Side-chain edits in a nanobody modelled against a DUF6922 protein

The starting design was a 120-residue nanobody that set all three CDR loops against a mostly helical face of a DUF6922 domain-containing protein from Candidatus Levybacteria. All structures and outcomes described here were computed, not measured.

Target: MQKKNTTLPQFLRPYFWDVKFEDINIAKNPQFVLKRIIDRGDTKSLFWALTKFSLEDIRNIITTSRDLSPRTANFWAFVMGINPKQVPCLQKPYSRIPFGPFN

Starting nanobody: EVQLVESGGGLVQPGGSLRLSCAASGFTSGIVSYAWFRQAPGKEREFVAESILGLIEYYGASVVGRFTMSRDDSKNTVYLQMNSLRAEDTAVYYCAAGRFSRSVIEYDYWGQGTLVTVSS

Here is the predicted structure of the unmutated complex.
């Protein structure tokens, strides 16, 4: 079997404008792929990511990354029950970005 | 293209219970979150509960410990079990469904609401 379930489906191409899409896969670039999707993705891309990655993978990104937007970091810290003090991207003045149905 | 229909509202005495249902139809595969909101006469709409990705259920401070949200994805239905009801729980209860976009849940789909009256 030449291909595994590590290749990215074509509908993800718009999220990876800054690299050669055909060179990315979840085996070589797992954190890069997952981080891009949780930061910029939509419903479809998120559901795809949840079929390929674990909740621990998301937690690791949230607790170690320094280049997520405060909105992204705040959302996932809330959903995952992560203490904001353990989230590097929430240690800056913009950690109070509201979220909800009408932001 | 997503329609939400609430049911289960009614008149109940303080200390009583009700179970609200919200049946979703249409293109439900695009929904990441369901929520309940309520609005009492003359007041702003208040968040009650939400279920995001099946990972977390979060409750408003005024209802935590008394209300429980659950989902039946096979029936595209969410429920709100309301226990120990109080007069201040009197409101029209709305079901909402949200999509994920750039780390925000956008609640674009709303039901027409179901009235809950808690009266002694």
């Amino acid at each position: 079997m030449q291909k595994k379930n590590t290749t990215l489906p074509q509908f993800l191409r718009p999220y990876f404008w800054d690299v050669k899409f055909e060179d990315i896969n979840i085996a070589k670039n797992p954190q890069f792929v997952l981080k891009r999707i949780i930061d910029r993705g939509d419903t479809k891309s998120l559901f795809w990511a949840l079929t390929k990655f674990s909740l621990e993978d998301i937690r690791n990104i949230i607790t170690t990354s320094r280049d997520l937007s405060p909105r992204t970091a705040n959302f996932w810290a809330f959903v995952m029950g992560i203490n904001p003090k353990q989230v590097p991207c929430l240690q800056k003045p913009y950690s109070r970005i509201p979220f909800g149905p009408f932001n | 293209e997503v329609q939400l229909v609430e049911s289960g509202g009614g008149l109940v005495q303080p200390g009583g219970s009700l179970r609200l249902s919200c049946a979703a139809s249409g293109f439900t595969s695009g929904i990441v979150s369901y929520a309940w909101f309520r609005q009492a006469p003359g007041k702003e709409r208040e968040f009650v509960a939400e279920s995001i990705l099946g990972l977390i259920e979060y409750y408003g401070a005024s209802v935590v410990g008394r209300f429980t949200m659950s989902r039946d994805d096979s029936k595209n239905t969410v429920y709100l079990q309301m226990n120990s009801l109080r007069a201040e729980d009197t409101a029209v209860y709305y079901c909402a469904a949200g999509r994920f976009s750039r780390s925000v849940i956008e609640y674009d789909y709303w039901g027409q609401g179901t009235l809950v009256t808690v009266s002694s």

Residues are numbered sequentially along each chain. In CDR1, V32 lay against target T43 and F47. In CDR2, I52, L53, L55, I56 and Y58 covered a hydrophobic patch formed by target L46, F47, L55, F75, W76, F78 and V79. In CDR3, F100 sat among target G41, D42, T43, L46, F75 and W76, and the backbones of F100 and R102 hydrogen-bonded to target T43 and G41, respectively. Binder S103, V104 and I105 lined target R71, T72 and F75. Each mutant was built from, and compared with, the best design so far, called the parent.

I105V with Y107K was expected to weaken the complex greatly. In CDR3, I105 had rested on target F75, while Y107 had no stable contact. The mutant could not be placed reliably. Shorter reach toward F75 may have contributed, but the edits were not separated.

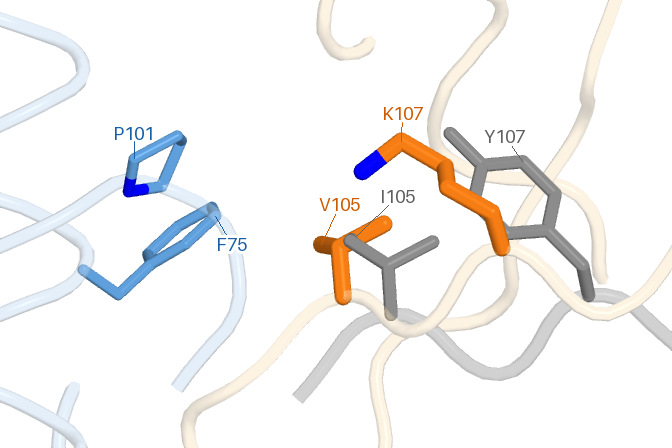
I105V and Y107K near target F75 and P101, with old side chains gray, new ones orange and target residues blue. Dashes in these pictures mark polar contacts in a single prediction; the text follows the consensus of the predictions, so the two can differ.

R102S, placed in the parent, seemed strongly unfavorable to predicted binding. The arginine had lain along target R40 while its backbone bonded to G41, and no dependable pose remained with serine. Since serine offers the same backbone groups, the long side chain probably helped hold this loop in place.

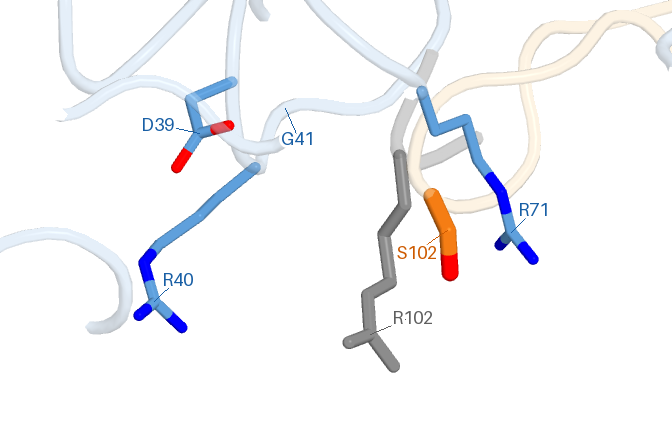
R102S, overlaid on the parent's pose, with target D39, R40, G41 and R71.

For V32N, the computed verdict was a large loss. The valine had covered target T43 and F47, and the mutant's position was uncertain. A polar amide is probably a poor partner for that aromatic ring.

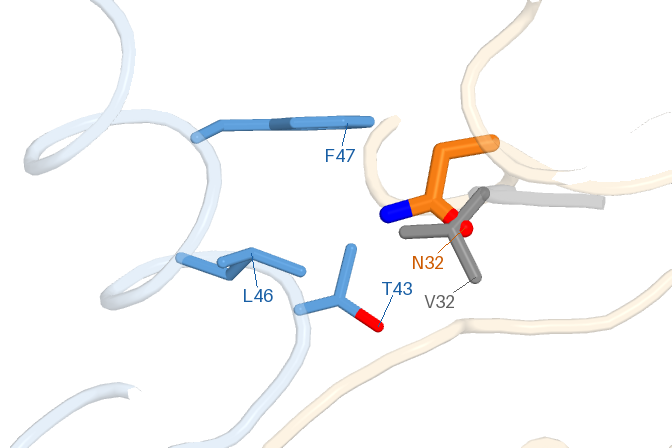
V32N, overlaid on the parent's pose, with target T43, L46 and F47.

Together, L55P, R99A and V104Q were expected to leave the complex about as stable, and were not kept. Binder P55 retained target L55 but lost V79, Q104 left target R71, and position 99 still only grazed T43. Binder Y58 traded target F78 for V79 and hydrogen-bonded to the V79 and G81 backbones, possibly offsetting the losses.

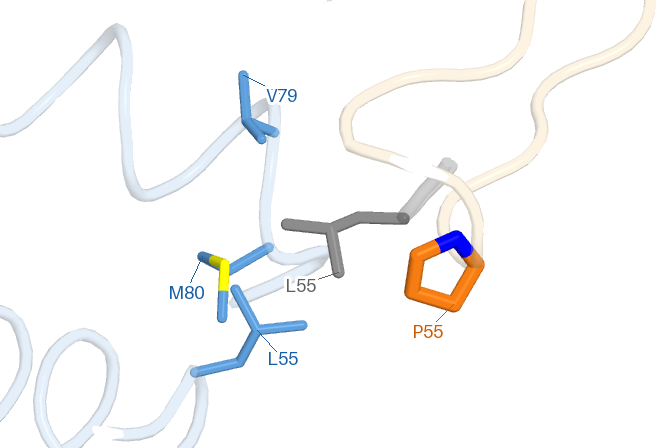
Binder L55P with target L55, V79 and M80.

G30S with F100R appeared highly unfavorable to modelled binding, and gave no reliable pose. Binder G30 had only brushed target T43, whereas F100 had nestled against L46, F75 and W76. Putting a charge among these nonpolar residues was the likelier cause.

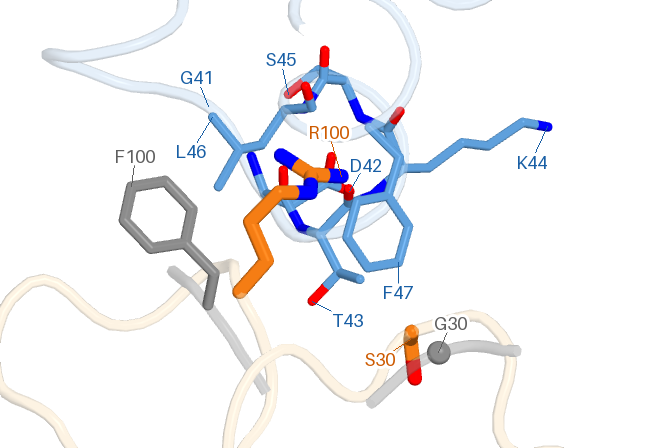
F100R and G30S, overlaid on the parent's pose, with target G41 through F47.

L53I with I105F produced a large predicted loss. Binder L53 had fitted against target L46, F47 and W76, and I105 against F75, but the mutant's placement was unresolved. Both replacements were hydrophobic, suggesting that shape mattered at one or both sites.

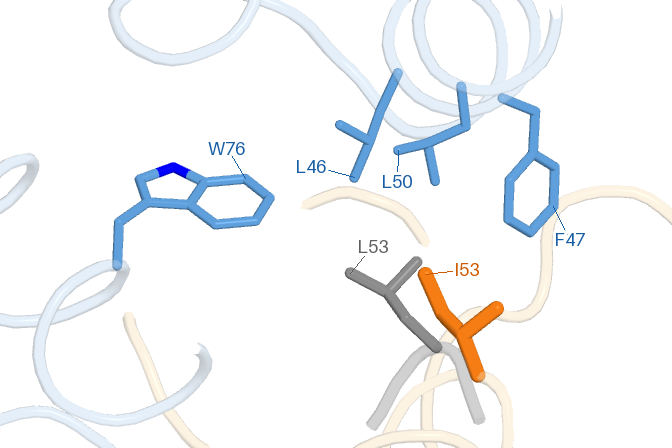
L53I, overlaid on the parent's pose, with target L46, F47, L50 and W76.

I31P with L55W was expected to strengthen the complex, and both edits were carried forward. Where the CDR2 leucine had reached target L55 and V79, tryptophan also met L50, W76 and M80. Binder P31 stayed marginal beside target F47, and Y58 gained target F102. Broader hydrophobic coverage by the indole plausibly explained the gain, although proline may also have stiffened CDR1.

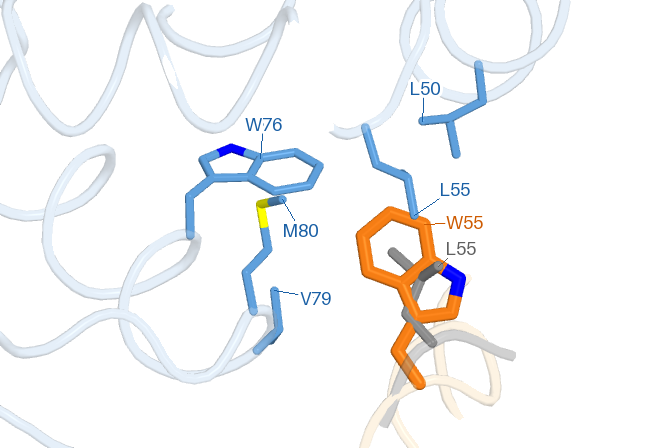
Binder L55W with target L50, L55, W76, V79 and M80.

In this new parent, F100A with S101G seemed very unfavorable to predicted binding. The ring had contacted target G41, D42, L46 and F75, while S101 only skimmed G41 and D42. No clear pose emerged, perhaps because alanine left a cavity, glycine loosened CDR3, or both.

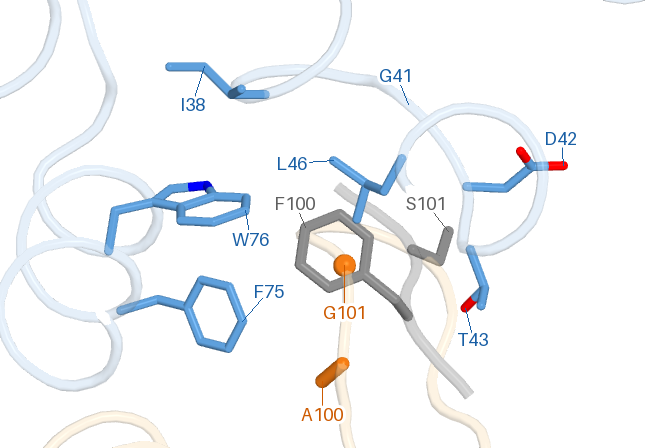
F100A and S101G with target G41, D42, T43, L46, F75 and W76.

The computed result for S29A with P31M was a large loss. Both CDR1 positions gave up faint contact with target F47, position 29 also left T43, and binder I52 came away from target F75. These modest changes did not explain the size of the effect.

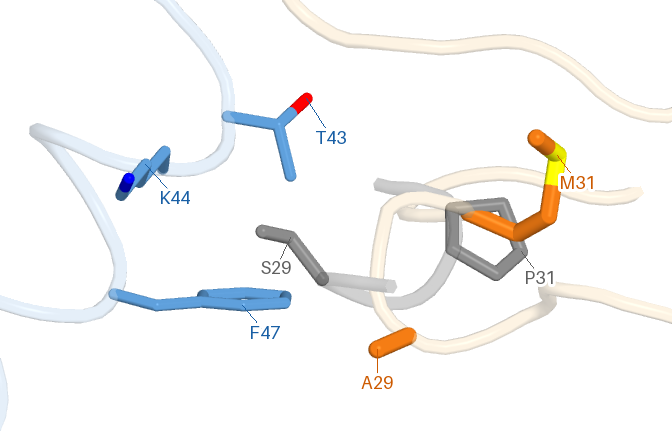
S29A and P31M with target T43, K44 and F47.

S103T with E106S was predicted to strengthen the complex, and the pair was retained. Binder S103 had touched target R71 and hydrogen-bonded to T72 and the I38 backbone. Threonine instead lay against T72 and F75 without those bonds, while binder I105 lost F75. Position 106 had no stable contact before or after. The added methyl group may have suited the aromatic ring, but removing the negative charge could also have helped.

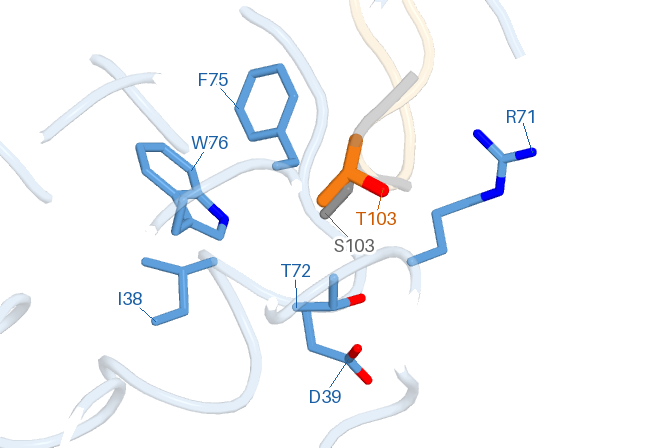
S103T with target I38, R71, T72 and F75.

G30F with F100N appeared strongly unfavorable to computed binding, leaving the pose undetermined. Binder G30 had sat lightly by target T43 and F47, and F100 against a pocket including L46 and F75. A polar amide in that pocket or crowding in CDR1 could have been responsible.

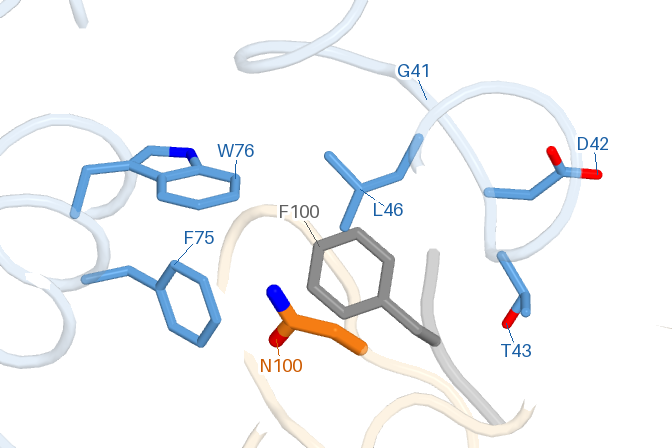
F100N, overlaid on the parent's pose, with target T43, L46, F75 and W76.

Combining V32F, Y58F and F100T gave a large predicted loss and no trustworthy pose. Binder Y58 had no persistent contact in this parent. The likelier causes were excess bulk where V32 had met target T43 and F47, or a small polar residue where F100 had met L46 and F75.

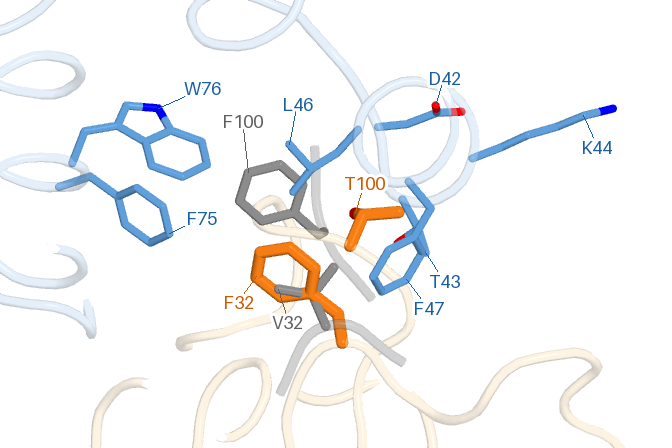
F100T and V32F, overlaid on the parent's pose, with target T43, L46, F47 and F75.

Y58F with F100D was expected to weaken the complex severely, and its contacts could not be assigned. The first edit removed only a hydroxyl from a residue without stable contacts. The second replaced the ring facing target L46 and F75 with a carboxylate, probably costly to bury, especially near target D42.

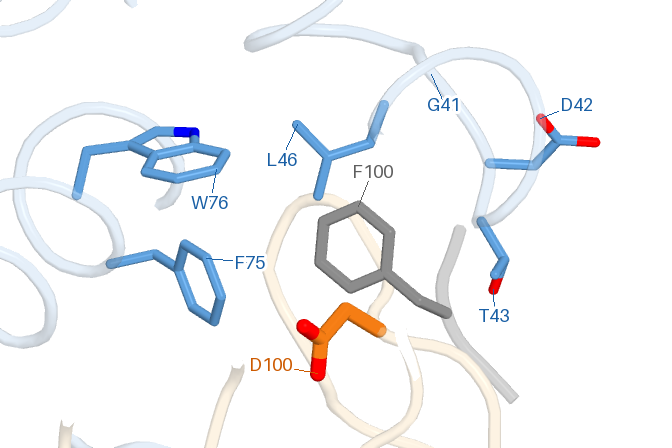
F100D, overlaid on the parent's pose, with target D42, T43, L46 and F75.

E57T, R99S and S101R, placed together in the parent, seemed favorable to predicted binding and were all kept. Binder position 57 remained off the interface, S99 now grazed target T43, and R101 skimmed G41 and D42 as serine had. Binder F100 regained target W76, and I105 regained F75. Arginine might have complemented the acidic D42, but no salt bridge was evident and no edit was isolated.

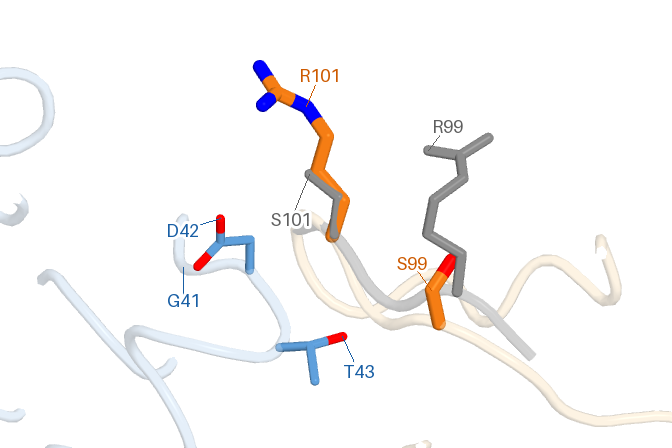
S101R and R99S with target G41, D42 and T43.

For F100I alone, the computed verdict was a gain, and the mutant became the parent. Isoleucine kept target D42, L46 and F75 and the backbone hydrogen bonds to T43, giving up G41 and W76 while settling against T43. The pocket evidently did not require an aromatic ring, and this branched hydrophobic side chain may have fitted it more comfortably.

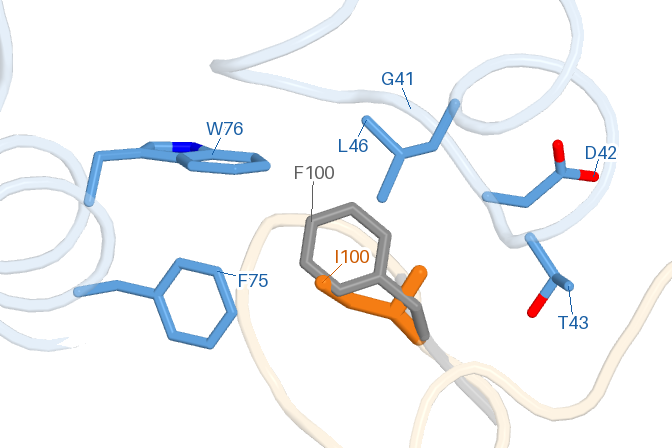
F100I with target G41, D42, T43, L46, F75 and W76.

G30D with Y58T was expected to leave the complex essentially unchanged in strength, and the parent stood. Binder position 30 still only brushed target T43 and F47. T58 kept target F78 but lost the tyrosine's contacts with P101 and F102, and binder L53 lost W76. Those contacts therefore appeared dispensable in this setting.

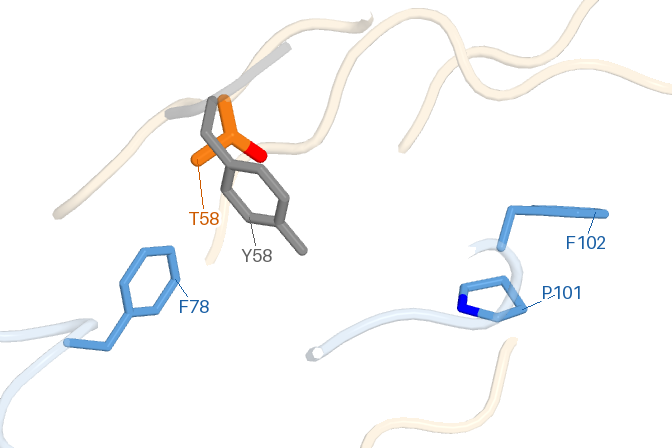
Y58T with target F78, P101 and F102.

S99D with I100V appeared highly unfavorable to modelled binding, and the nanobody could not be positioned with confidence. Valine may have underfilled the space I100 occupied by target L46 and F75. Alternatively, aspartate at position 99, where serine had grazed target T43, may have been repelled by the neighboring D42.

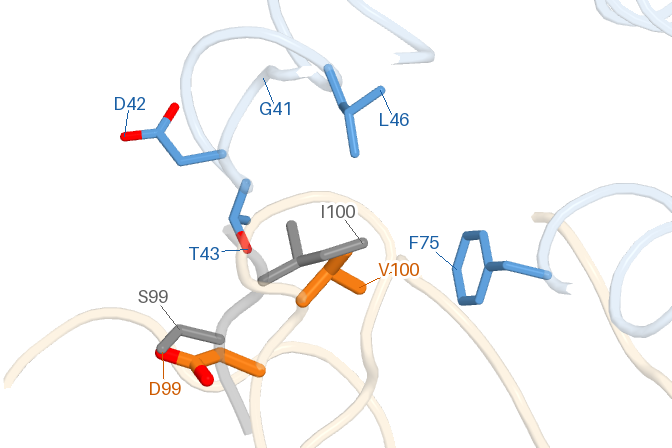
I100V and S99D with target D42, T43, L46 and F75.

L53W with R102I brought a large predicted loss, with no settled pose. Binder L53 had met target F47 and W76, where tryptophan may have been too bulky. R102 had lain against target R40 despite their like charges, and the result was consistent with the earlier cost of replacing it with serine.

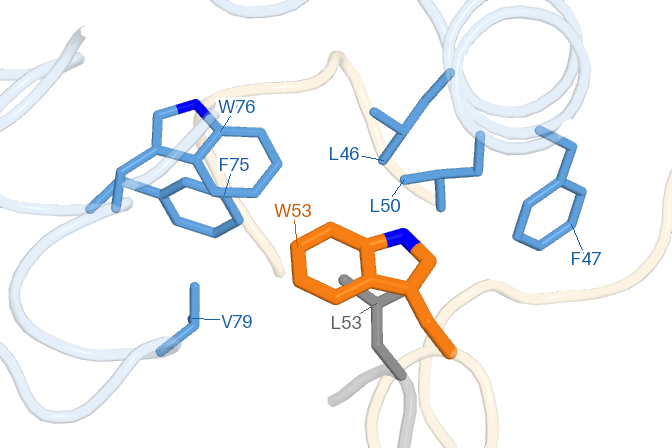
L53W with target L46, F47, L50, F75, W76 and V79.

G30A with I52E was expected to weaken the complex greatly, and no reliable placement was found. Binder G30 had been peripheral, whereas I52 had rested on target V79. Introducing a charge onto that hydrophobic surface was the more plausible cause.

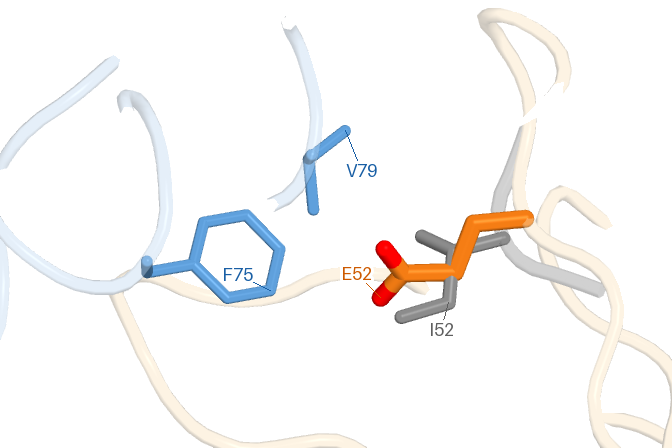
I52E, overlaid on the parent's pose, with target F75 and V79.

The best design overall was the F100I mutant, which also carried I31P, L55W, E57T, R99S, S101R, S103T and E106S. Its interface was modelled with confidence, and its predicted binding was far better than that of the starting design.

Final nanobody: EVQLVESGGGLVQPGGSLRLSCAASGFTSGPVSYAWFRQAPGKEREFVAESILGWITYYGASVVGRFTMSRDDSKNTVYLQMNSLRAEDTAVYYCAAGSIRRTVISYDYWGQGTLVTVSS

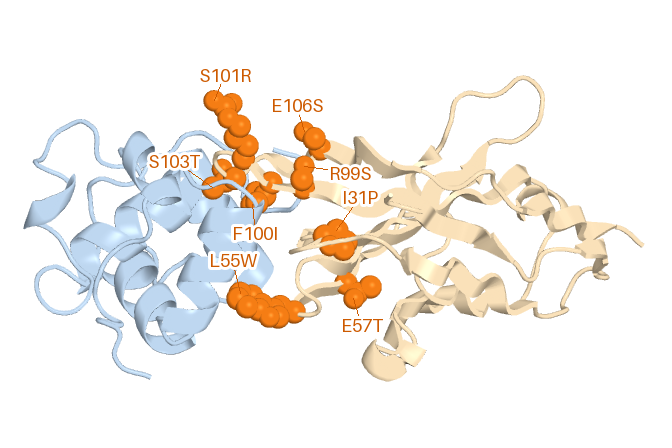
The final complex, with the target pale blue, the binder pale orange and side chains that differ from the start as orange spheres.

Against this target, the predictions favored close hydrophobic packing alongside CDR3 backbone hydrogen bonds to target G41 and T43. Binder position 100 called for a substantial nonpolar side chain against target L46 and F75, with isoleucine preferred to phenylalanine. The long R102 side chain was favored beside target R40, and the small nonpolar V32 against T43 and F47. In CDR2, aliphatic I52, L53 and I56 covered target F47, W76, F78 and V79, while V104 and I105 in CDR3 met R71 and F75. Binder W55, facing target L50, L55 and M80, and T103, facing T72 and F75, each belonged to a favorable pair of edits. Positions 30 and 58 showed some tolerance. The predictions argued directly against asparagine at 32 and serine at 102. Less certainly, because the edits came in combinations, they disfavored small, polar or charged residues at 100, an acid at 52, and changes of size or branching at 53 and 105.